# Editing a nanobody against a YdhG-like protein from Dysgonomonas

On this Dysgonomonas YdhG-like domain-containing protein, the nanobody covers a helical surface near the N-terminus and an adjoining loop that leads into a later helix.

Target sequence: MELRPIDSYFLQHNDHINVCLQFLRQHILNLDENISESWKYEMPFFVYKKQMCCYLWVHKKLNQPYIGIVEGALVNNPALIQEGRARMKILLINPYEDLPMETINDILQQMLAIYKK

Starting nanobody: QVQLQESGGGLVQAGGSLRLSCTYSGQSISGAFMGWFRQAPGKERETVATINPDGSSTQYADAVKGRFTISRDNAKDTVYLEMNSLKPEDTAVYYCASVSPHNPKTYRINWGQGTQVTVSS

Predicted complex (target, then binder):
Amino acid sequence: MELRPIDSYFLQHNDHINVCLQFLRQHILNLDENISESWKYEMPFFVYKKQMCCYLWVHKKLNQPYIGIVEGALVNNPALIQEGRARMKILLINPYEDLPMETINDILQQMLAIYKK
Amino acid sequence: QVQLQESGGGLVQAGGSLRLSCTYSGQSISGAFMGWFRQAPGKERETVATINPDGSSTQYADAVKGRFTISRDNAKDTVYLEMNSLKPEDTAVYYCASVSPHNPKTYRINWGQGTQVTVSS
Repeated sequence: MELRPIDSYFLQHNDHINVCLQFLRQHILNLDENISESWKYEMPFFVYKKQMCCYLWVHKKLNQPYIGIVEGALVNNPALIQEGRARMKILLINPYEDLPMETINDILQQMLAIYKK
Repeated sequence: QVQLQESGGGLVQAGGSLRLSCTYSGQSISGAFMGWFRQAPGKERETVATINPDGSSTQYADAVKGRFTISRDNAKDTVYLEMNSLKPEDTAVYYCASVSPHNPKTYRINWGQGTQVTVSS
């Protein structure tokens, strides 16, 4: 009852990746009262009023956490990359360096604006 | 800059209790995401518990849920881990970690040096 699949996901990564993912999880949940988390497609998604807006994952080749933006084409920031994705874009975050909060917050606020129309 | 100092570790018998403390210096703990992690010999460091800056949200590893409690006292710049009903499997070095402001535009992940907890049968 107490350990949902999404909770298990956030407890199993290496130390720096884990801390970064758990921080980002709480940061995203705190953006707006209408944001909740959902375990979809074996991945931790965040939803605004039932619409999936972003997710958290680990890039396999780079071994870095990233924020995936579902409507990536509608968010304008040079730090977002597409890597062959049709619509979604990602922000890679190096947990061994300073976390780029200005960039993170810019991307997340643009994302949220899409859904708050 | 930010420094984390763990204390309260030691040797305890199975079924016993310990309270770990993590003292935060160099800036206020306010605004910091905090956590306790542990590493047994030959294993990767794993999450034990985490706590939001205002204490409103906590998370626990399944193996410790119901036995361990994370808390924070922002006035004392300290995070605690109350450990009850300890088992030999809890034997590890316990680390405190934070995610906190580093520059006006960045945060940084910080680690303490660790404190040994040994639970004997």

All structures and effects on binding come from computational prediction, not measurement. Numbering is sequential along each chain, not by an antibody scheme. Each variant edits the baseline, the best binder so far, and is discarded unless it replaces that baseline.

## 1. Lys105Leu/Ile109Phe

Binder Lys105 forms a salt bridge with target Glu102, while binder Ile109 rests on target Val19, Cys20 and Pro95. The edits are expected to weaken binding greatly. Leucine keeps the backbone hydrogen bonds but loses the bridge, phenylalanine reaches target Leu99, and target Asp98 loses hydrogen bonds. Lost charge pairing or crowding could be responsible.

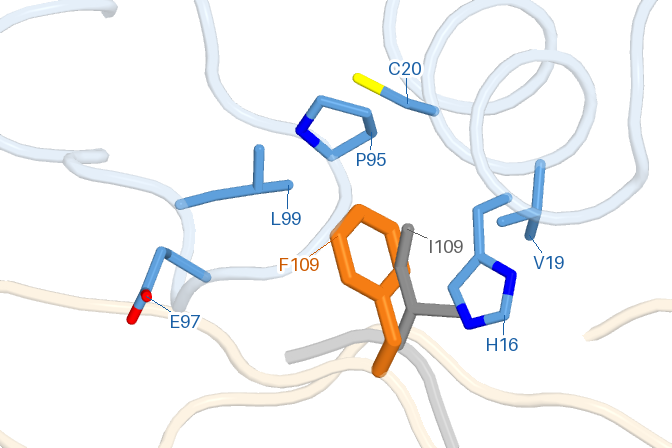
Ile109Phe near target Val19, Cys20, Pro95 and Leu99, with the old side chain gray, the new orange and the target blue. The close-ups each come from a single predicted structure, whose polar contacts are dashed; the discussion ignores those that don't recur across predictions.

## 2. Asn52Thr/Val99Ile

Binder Asn52 and Val99 touch target Gln26 and Phe23, respectively. Under these edits, predicted affinity hardly moves. Both contacts persist, and isoleucine adds target Val19 and Leu99. Other binder residues lose packing there, perhaps cancelling the gain.

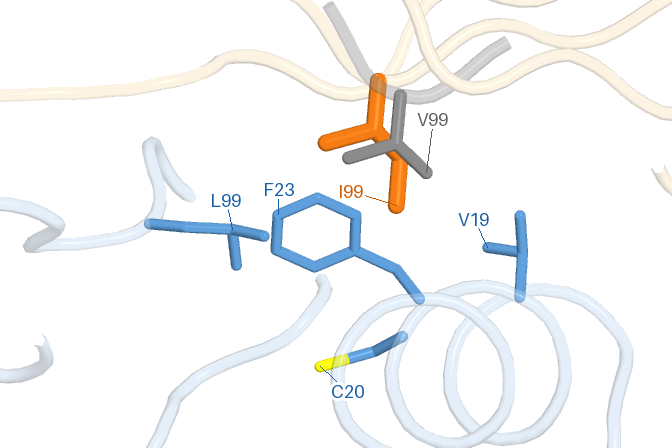
Val99Ile among target Val19, Cys20, Phe23 and Leu99.

## 3. Asp54Ser/Thr58Ile

Neither of these binder CDR2 positions touches the target consistently. Calculations indicate that the pair favors complex formation, and it enters the baseline. The new residues also lack steady contacts, but binder Gln59 gains a hydrogen bond to target Arg25, suggesting an indirect effect.

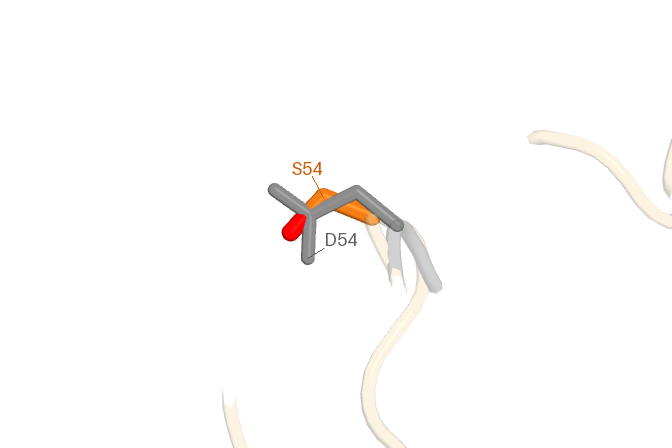
Asp54Ser, with no target residue close enough to draw.

## 4. Tyr107Asp

In CDR3, binder Tyr107 lies against target Phe23, Leu99 and Met101, with a backbone hydrogen bond to that leucine. Aspartate is expected to weaken binding severely. The binder shifts pose and this position loses steady contact, probably because a short, charged group suits the hydrophobic patch poorly.

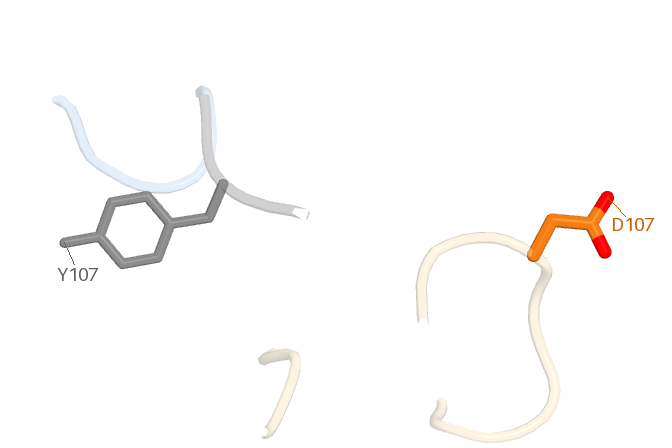
Tyr107Asp, with the old binder laid onto the new pose and no target residue near enough to draw.

## 5. Thr106Val/Tyr107Val

Binder Thr106 hydrogen-bonds to target Asp98, beside the patch under binder Tyr107. With two valines, predicted affinity falls steeply. Binder Val107 keeps its partners, but binder Val106 and His102 make no hydrogen bond to target Asp98. Both the missing hydroxyl at 106 and the missing ring may matter.

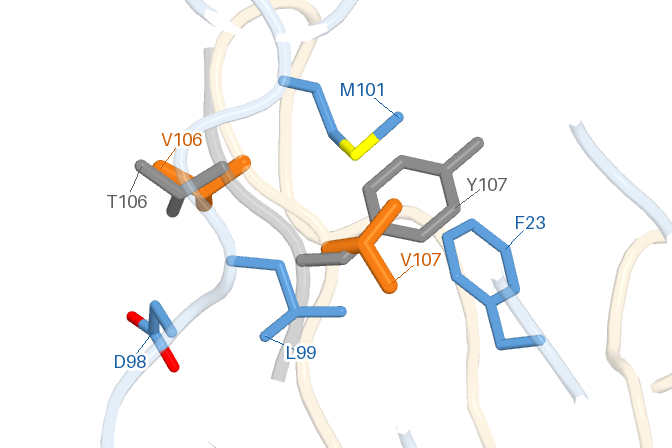
Thr106Val/Tyr107Val beside target Phe23, Asp98, Leu99 and Met101.

## 6. Phe33Tyr/Thr106Val

In CDR1, binder Phe33 covers target Gln22, Phe23 and Gln26; binder Thr106 bonds to target Asp98. Calculations indicate that these edits strongly disfavor the complex. Tyrosine loses target Gln22, and the same bonds to target Asp98 disappear again. The repetition implicates Thr106Val without isolating it.

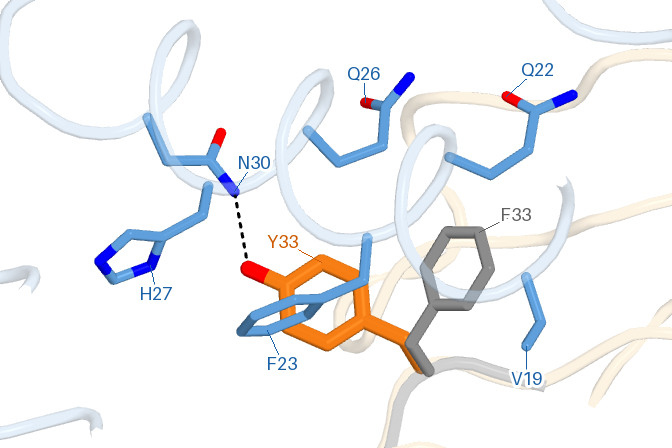
Phe33Tyr near target Gln22, Phe23, Gln26 and His27.

## 7. Phe33Ser

Here the binder's ring over target Gln22, Phe23 and Gln26 is replaced alone. Serine is expected to weaken binding. It only grazes target Phe23 and is probably too small and polar to cover this helix face.

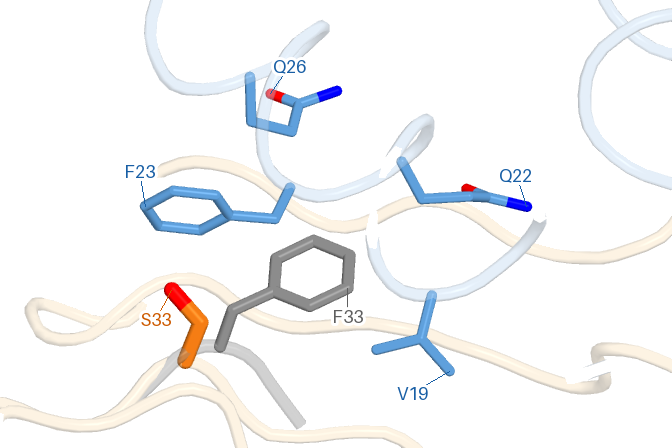
Phe33Ser opposite target Val19, Gln22, Phe23 and Gln26.

## 8. Val99Met

Binder Val99, in CDR3, sits against target Phe23. With methionine, modelled affinity declines. The side chain also reaches target Val19, Cys20 and Leu99, but binder Tyr107 loses packing on that leucine and binder Asn103 loses its bond to target Asp98. The extra length may displace neighbors.

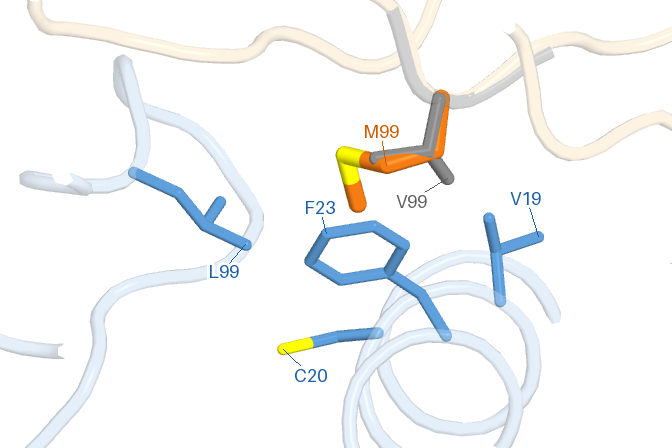
Val99Met among target Val19, Cys20, Phe23 and Leu99.

## 9. Gln59Ser/Arg108Lys

Binder Gln59 hydrogen-bonds to target Arg25, and binder Arg108 forms a salt bridge with target Asp98. The pair is computed to disfavor complex formation. Both interactions vanish although lysine keeps the charge, so the shorter side chains may lack the reach.

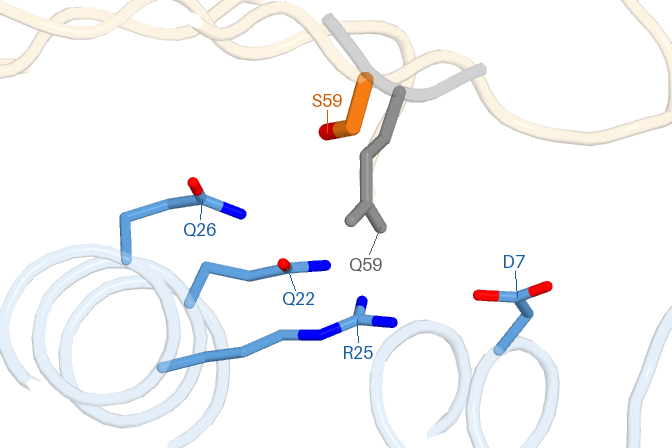
Gln59Ser near target Asp7, Gln22, Arg25 and Gln26.

## 10. Phe33Tyr/Tyr107Phe

Both original binder rings contact target Phe23. Exchanging them is expected to weaken binding greatly. Binder Tyr33 trades target Gln22 for a hydrogen bond to target His27, while binder Phe107 loses packing on target Leu99. Either edit could carry the cost.

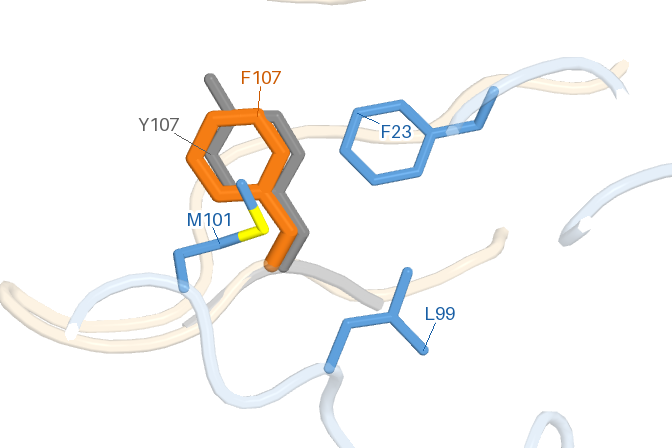
Tyr107Phe against target Phe23, Leu99 and Met101.

## 11. Asn103Arg/Arg108Tyr

Binder Asn103 and Arg108 hold target Asp98 by a hydrogen bond and a salt bridge. Under these edits, predicted affinity drops sharply. No reliable pose emerges, so disruption around that aspartate is only a plausible explanation.

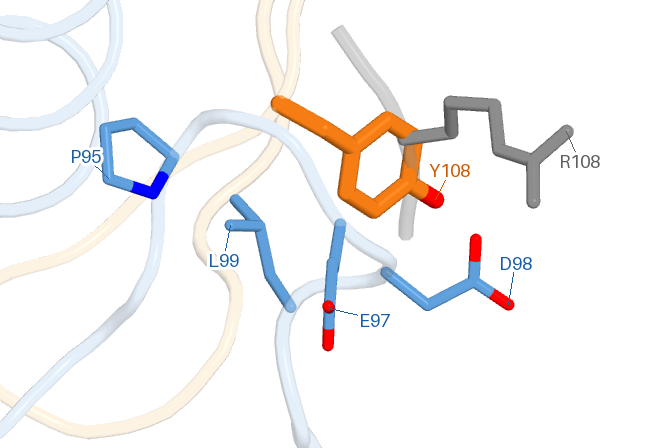
Arg108Tyr laid onto the earlier pose, near target Pro95, Glu97, Asp98 and Leu99.

## 12. Val99Tyr/Ile109Val

Binder Val99 meets target Phe23, and binder Ile109 meets target Val19, Cys20 and Pro95. Calculations indicate that the pair strongly disfavors the complex. Tyrosine spreads onto target Val19, Cys20 and Leu99, while the new valine merely brushes target Val19. Bulk at one position apparently cannot replace fit at the other.

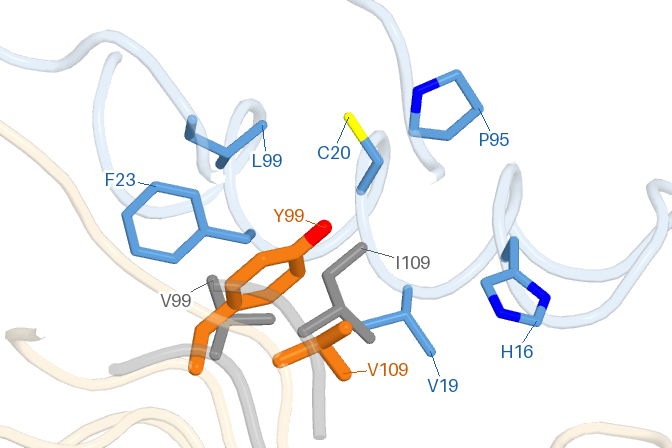
Val99Tyr/Ile109Val among target Val19, Cys20, Phe23, Pro95 and Leu99.

## 13. Asn103Ala

Binder Asn103 hydrogen-bonds to target Asp98. Alanine is expected to weaken binding. It scarcely reaches the aspartate; losing a polar side chain may affect either that contact or the shape of CDR3.

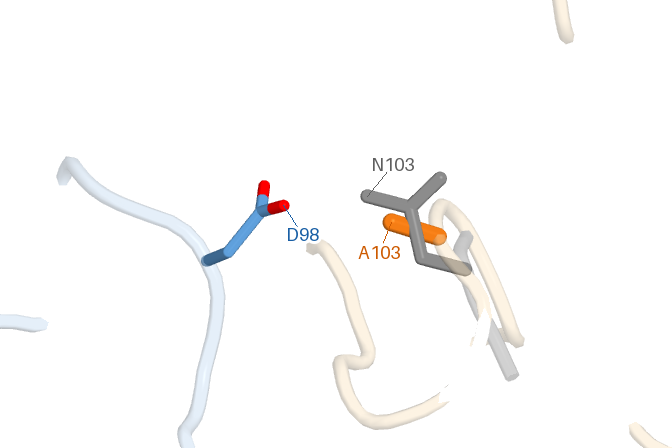
Asn103Ala beside target Asp98.

## 14. Thr50His

In CDR2, binder Thr50 only skims target Gln22. With histidine, predicted affinity rises, and the edit joins the baseline. The larger ring settles against that glutamine, plausibly filling a gap. The gain comes despite binder Asn103 losing its bond to target Asp98 and binder Trp111 its packing on target Val19.

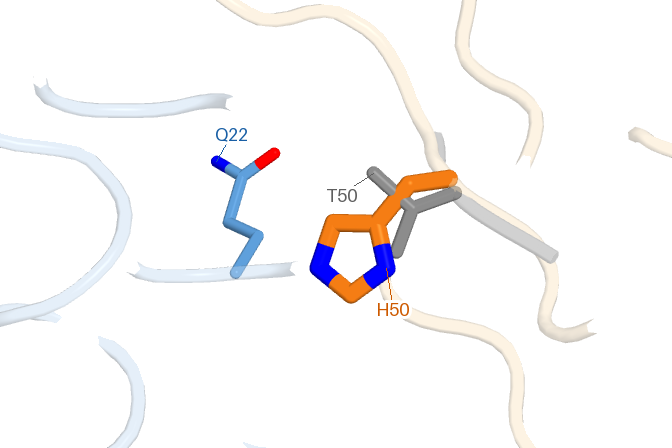
Thr50His beside target Gln22.

## 15. Ile109Tyr

Binder Ile109 nestles against target Val19, Cys20 and Pro95. Tyrosine is computed to disfavor the complex strongly. The pose becomes uncertain, but a large ring with a polar tip may not fit this nonpolar site.

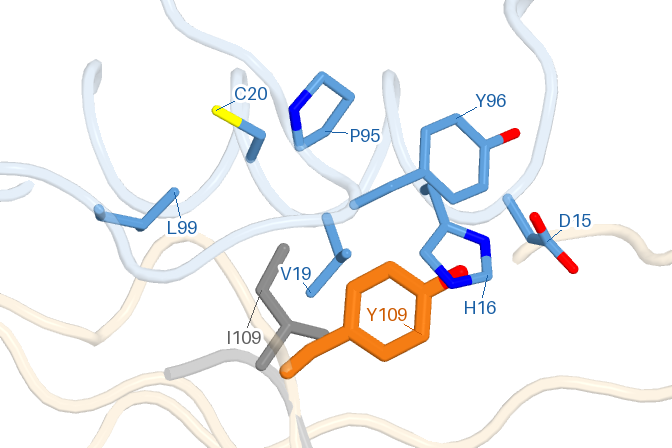
Ile109Tyr laid onto the earlier pose, near target His16, Val19, Cys20 and Pro95.

## 16. Ser57Ala/Gln59Glu

Binder Ser57 hydrogen-bonds to target Gln26, while binder Gln59 now only grazes target Asp7 and Arg25. The edits are expected to leave binding about as it is. The bond is lost and glutamate sits near the like-charged target Asp7, which suggests a tolerant region.

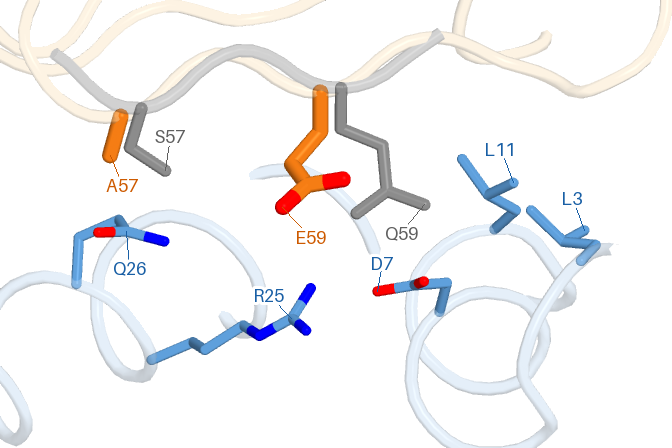
Ser57Ala/Gln59Glu near target Asp7, Arg25 and Gln26.

## 17. Ser57Leu/Tyr107Asp

Binder Ser57 bonds to target Gln26, and binder Tyr107 covers target Phe23 and Met101. Under this pair, computed affinity falls steeply. No dependable pose remains. Aspartate is the likelier cause, given its effect alone in variant 4.

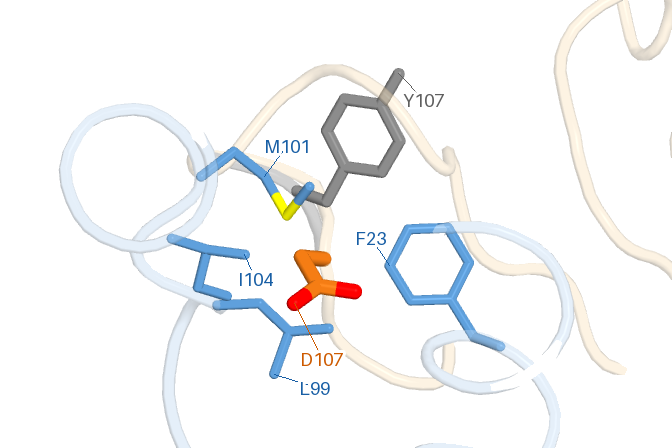
Tyr107Asp laid onto the earlier pose, near target Phe23, Leu99 and Met101.

## 18. Ser57Arg/Tyr107Phe

The same binder positions change, one facing target Gln26 and the other target Phe23 and Met101. Calculations indicate that the pair is roughly neutral. Arginine lies along target Gln26 and Leu29, and phenylalanine retains the tyrosine's contacts. The hydroxyl therefore seems dispensable, pointing toward Phe33Tyr in variant 10, although the baselines differ.

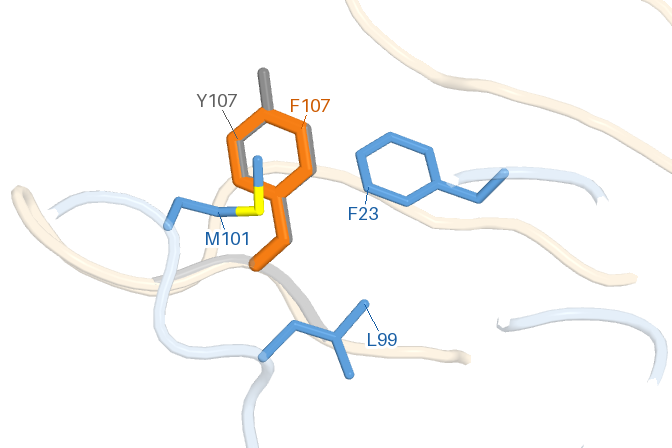
Tyr107Phe beside target Phe23, Leu99 and Met101.

## 19. Gly31Asn/Asn103Thr

Binder Gly31, in CDR1, has no stable target contact, and binder Asn103 now only brushes target Asp98. The edits are expected to improve binding, and both are kept. Contacts at these positions stay as they were and do not explain the gain.

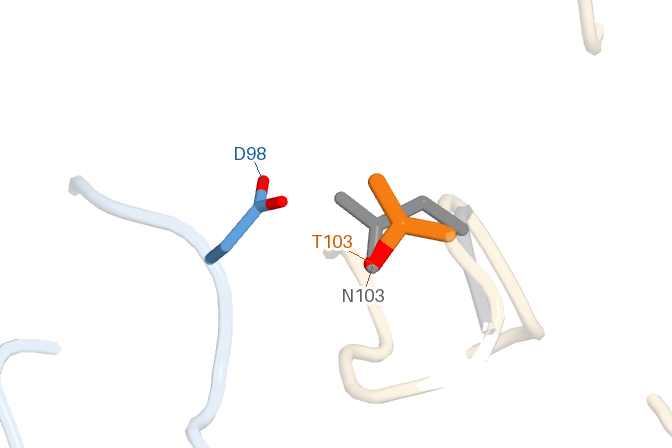
Asn103Thr beside target Asp98.

## The final design and what the predictions favor

The best design carries Gly31Asn/Thr50His/Asp54Ser/Thr58Ile/Asn103Thr. It is predicted to bind far better than the starting nanobody, with a confidently modelled interface.

Final sequence: QVQLQESGGGLVQAGGSLRLSCTYSGQSISNAFMGWFRQAPGKERETVAHINPSGSSIQYADAVKGRFTISRDNAKDTVYLEMNSLKPEDTAVYYCASVSPHTPKTYRINWGQGTQVTVSS

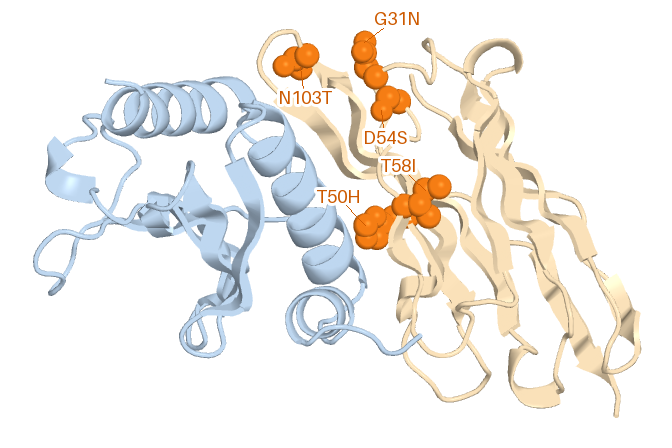
The final complex, with the target pale blue, the binder pale orange and the changed side chains as orange spheres.

The predictions favor closely fitted hydrophobic groups over target Val19, Cys20, Phe23, Pro95 and Met101. On the binder, that means phenylalanine at 33, a compact branched residue at 99, an aromatic ring at 107 and isoleucine at 109. They also favor polar and positive partners for the target's acids: binder His102, Thr106 and Arg108 around target Asp98, and binder Lys105 at target Glu102. That evidence comes from paired edits, and His102 itself is never varied. Binder framework residues Phe37, Arg45, Thr47 and Trp111 add contacts to the target's early helices and are likewise untested.

The predicted gains lie around this core, from binder His50 against target Gln22 and from paired CDR edits with little direct contact. Binder positions 57 and 59 appear tolerant once His50 is present. The predictions argue against aspartate at 107, serine and probably tyrosine at 33, long or aromatic side chains at 99, rings at 109, and stripping polar partners from target Asp98.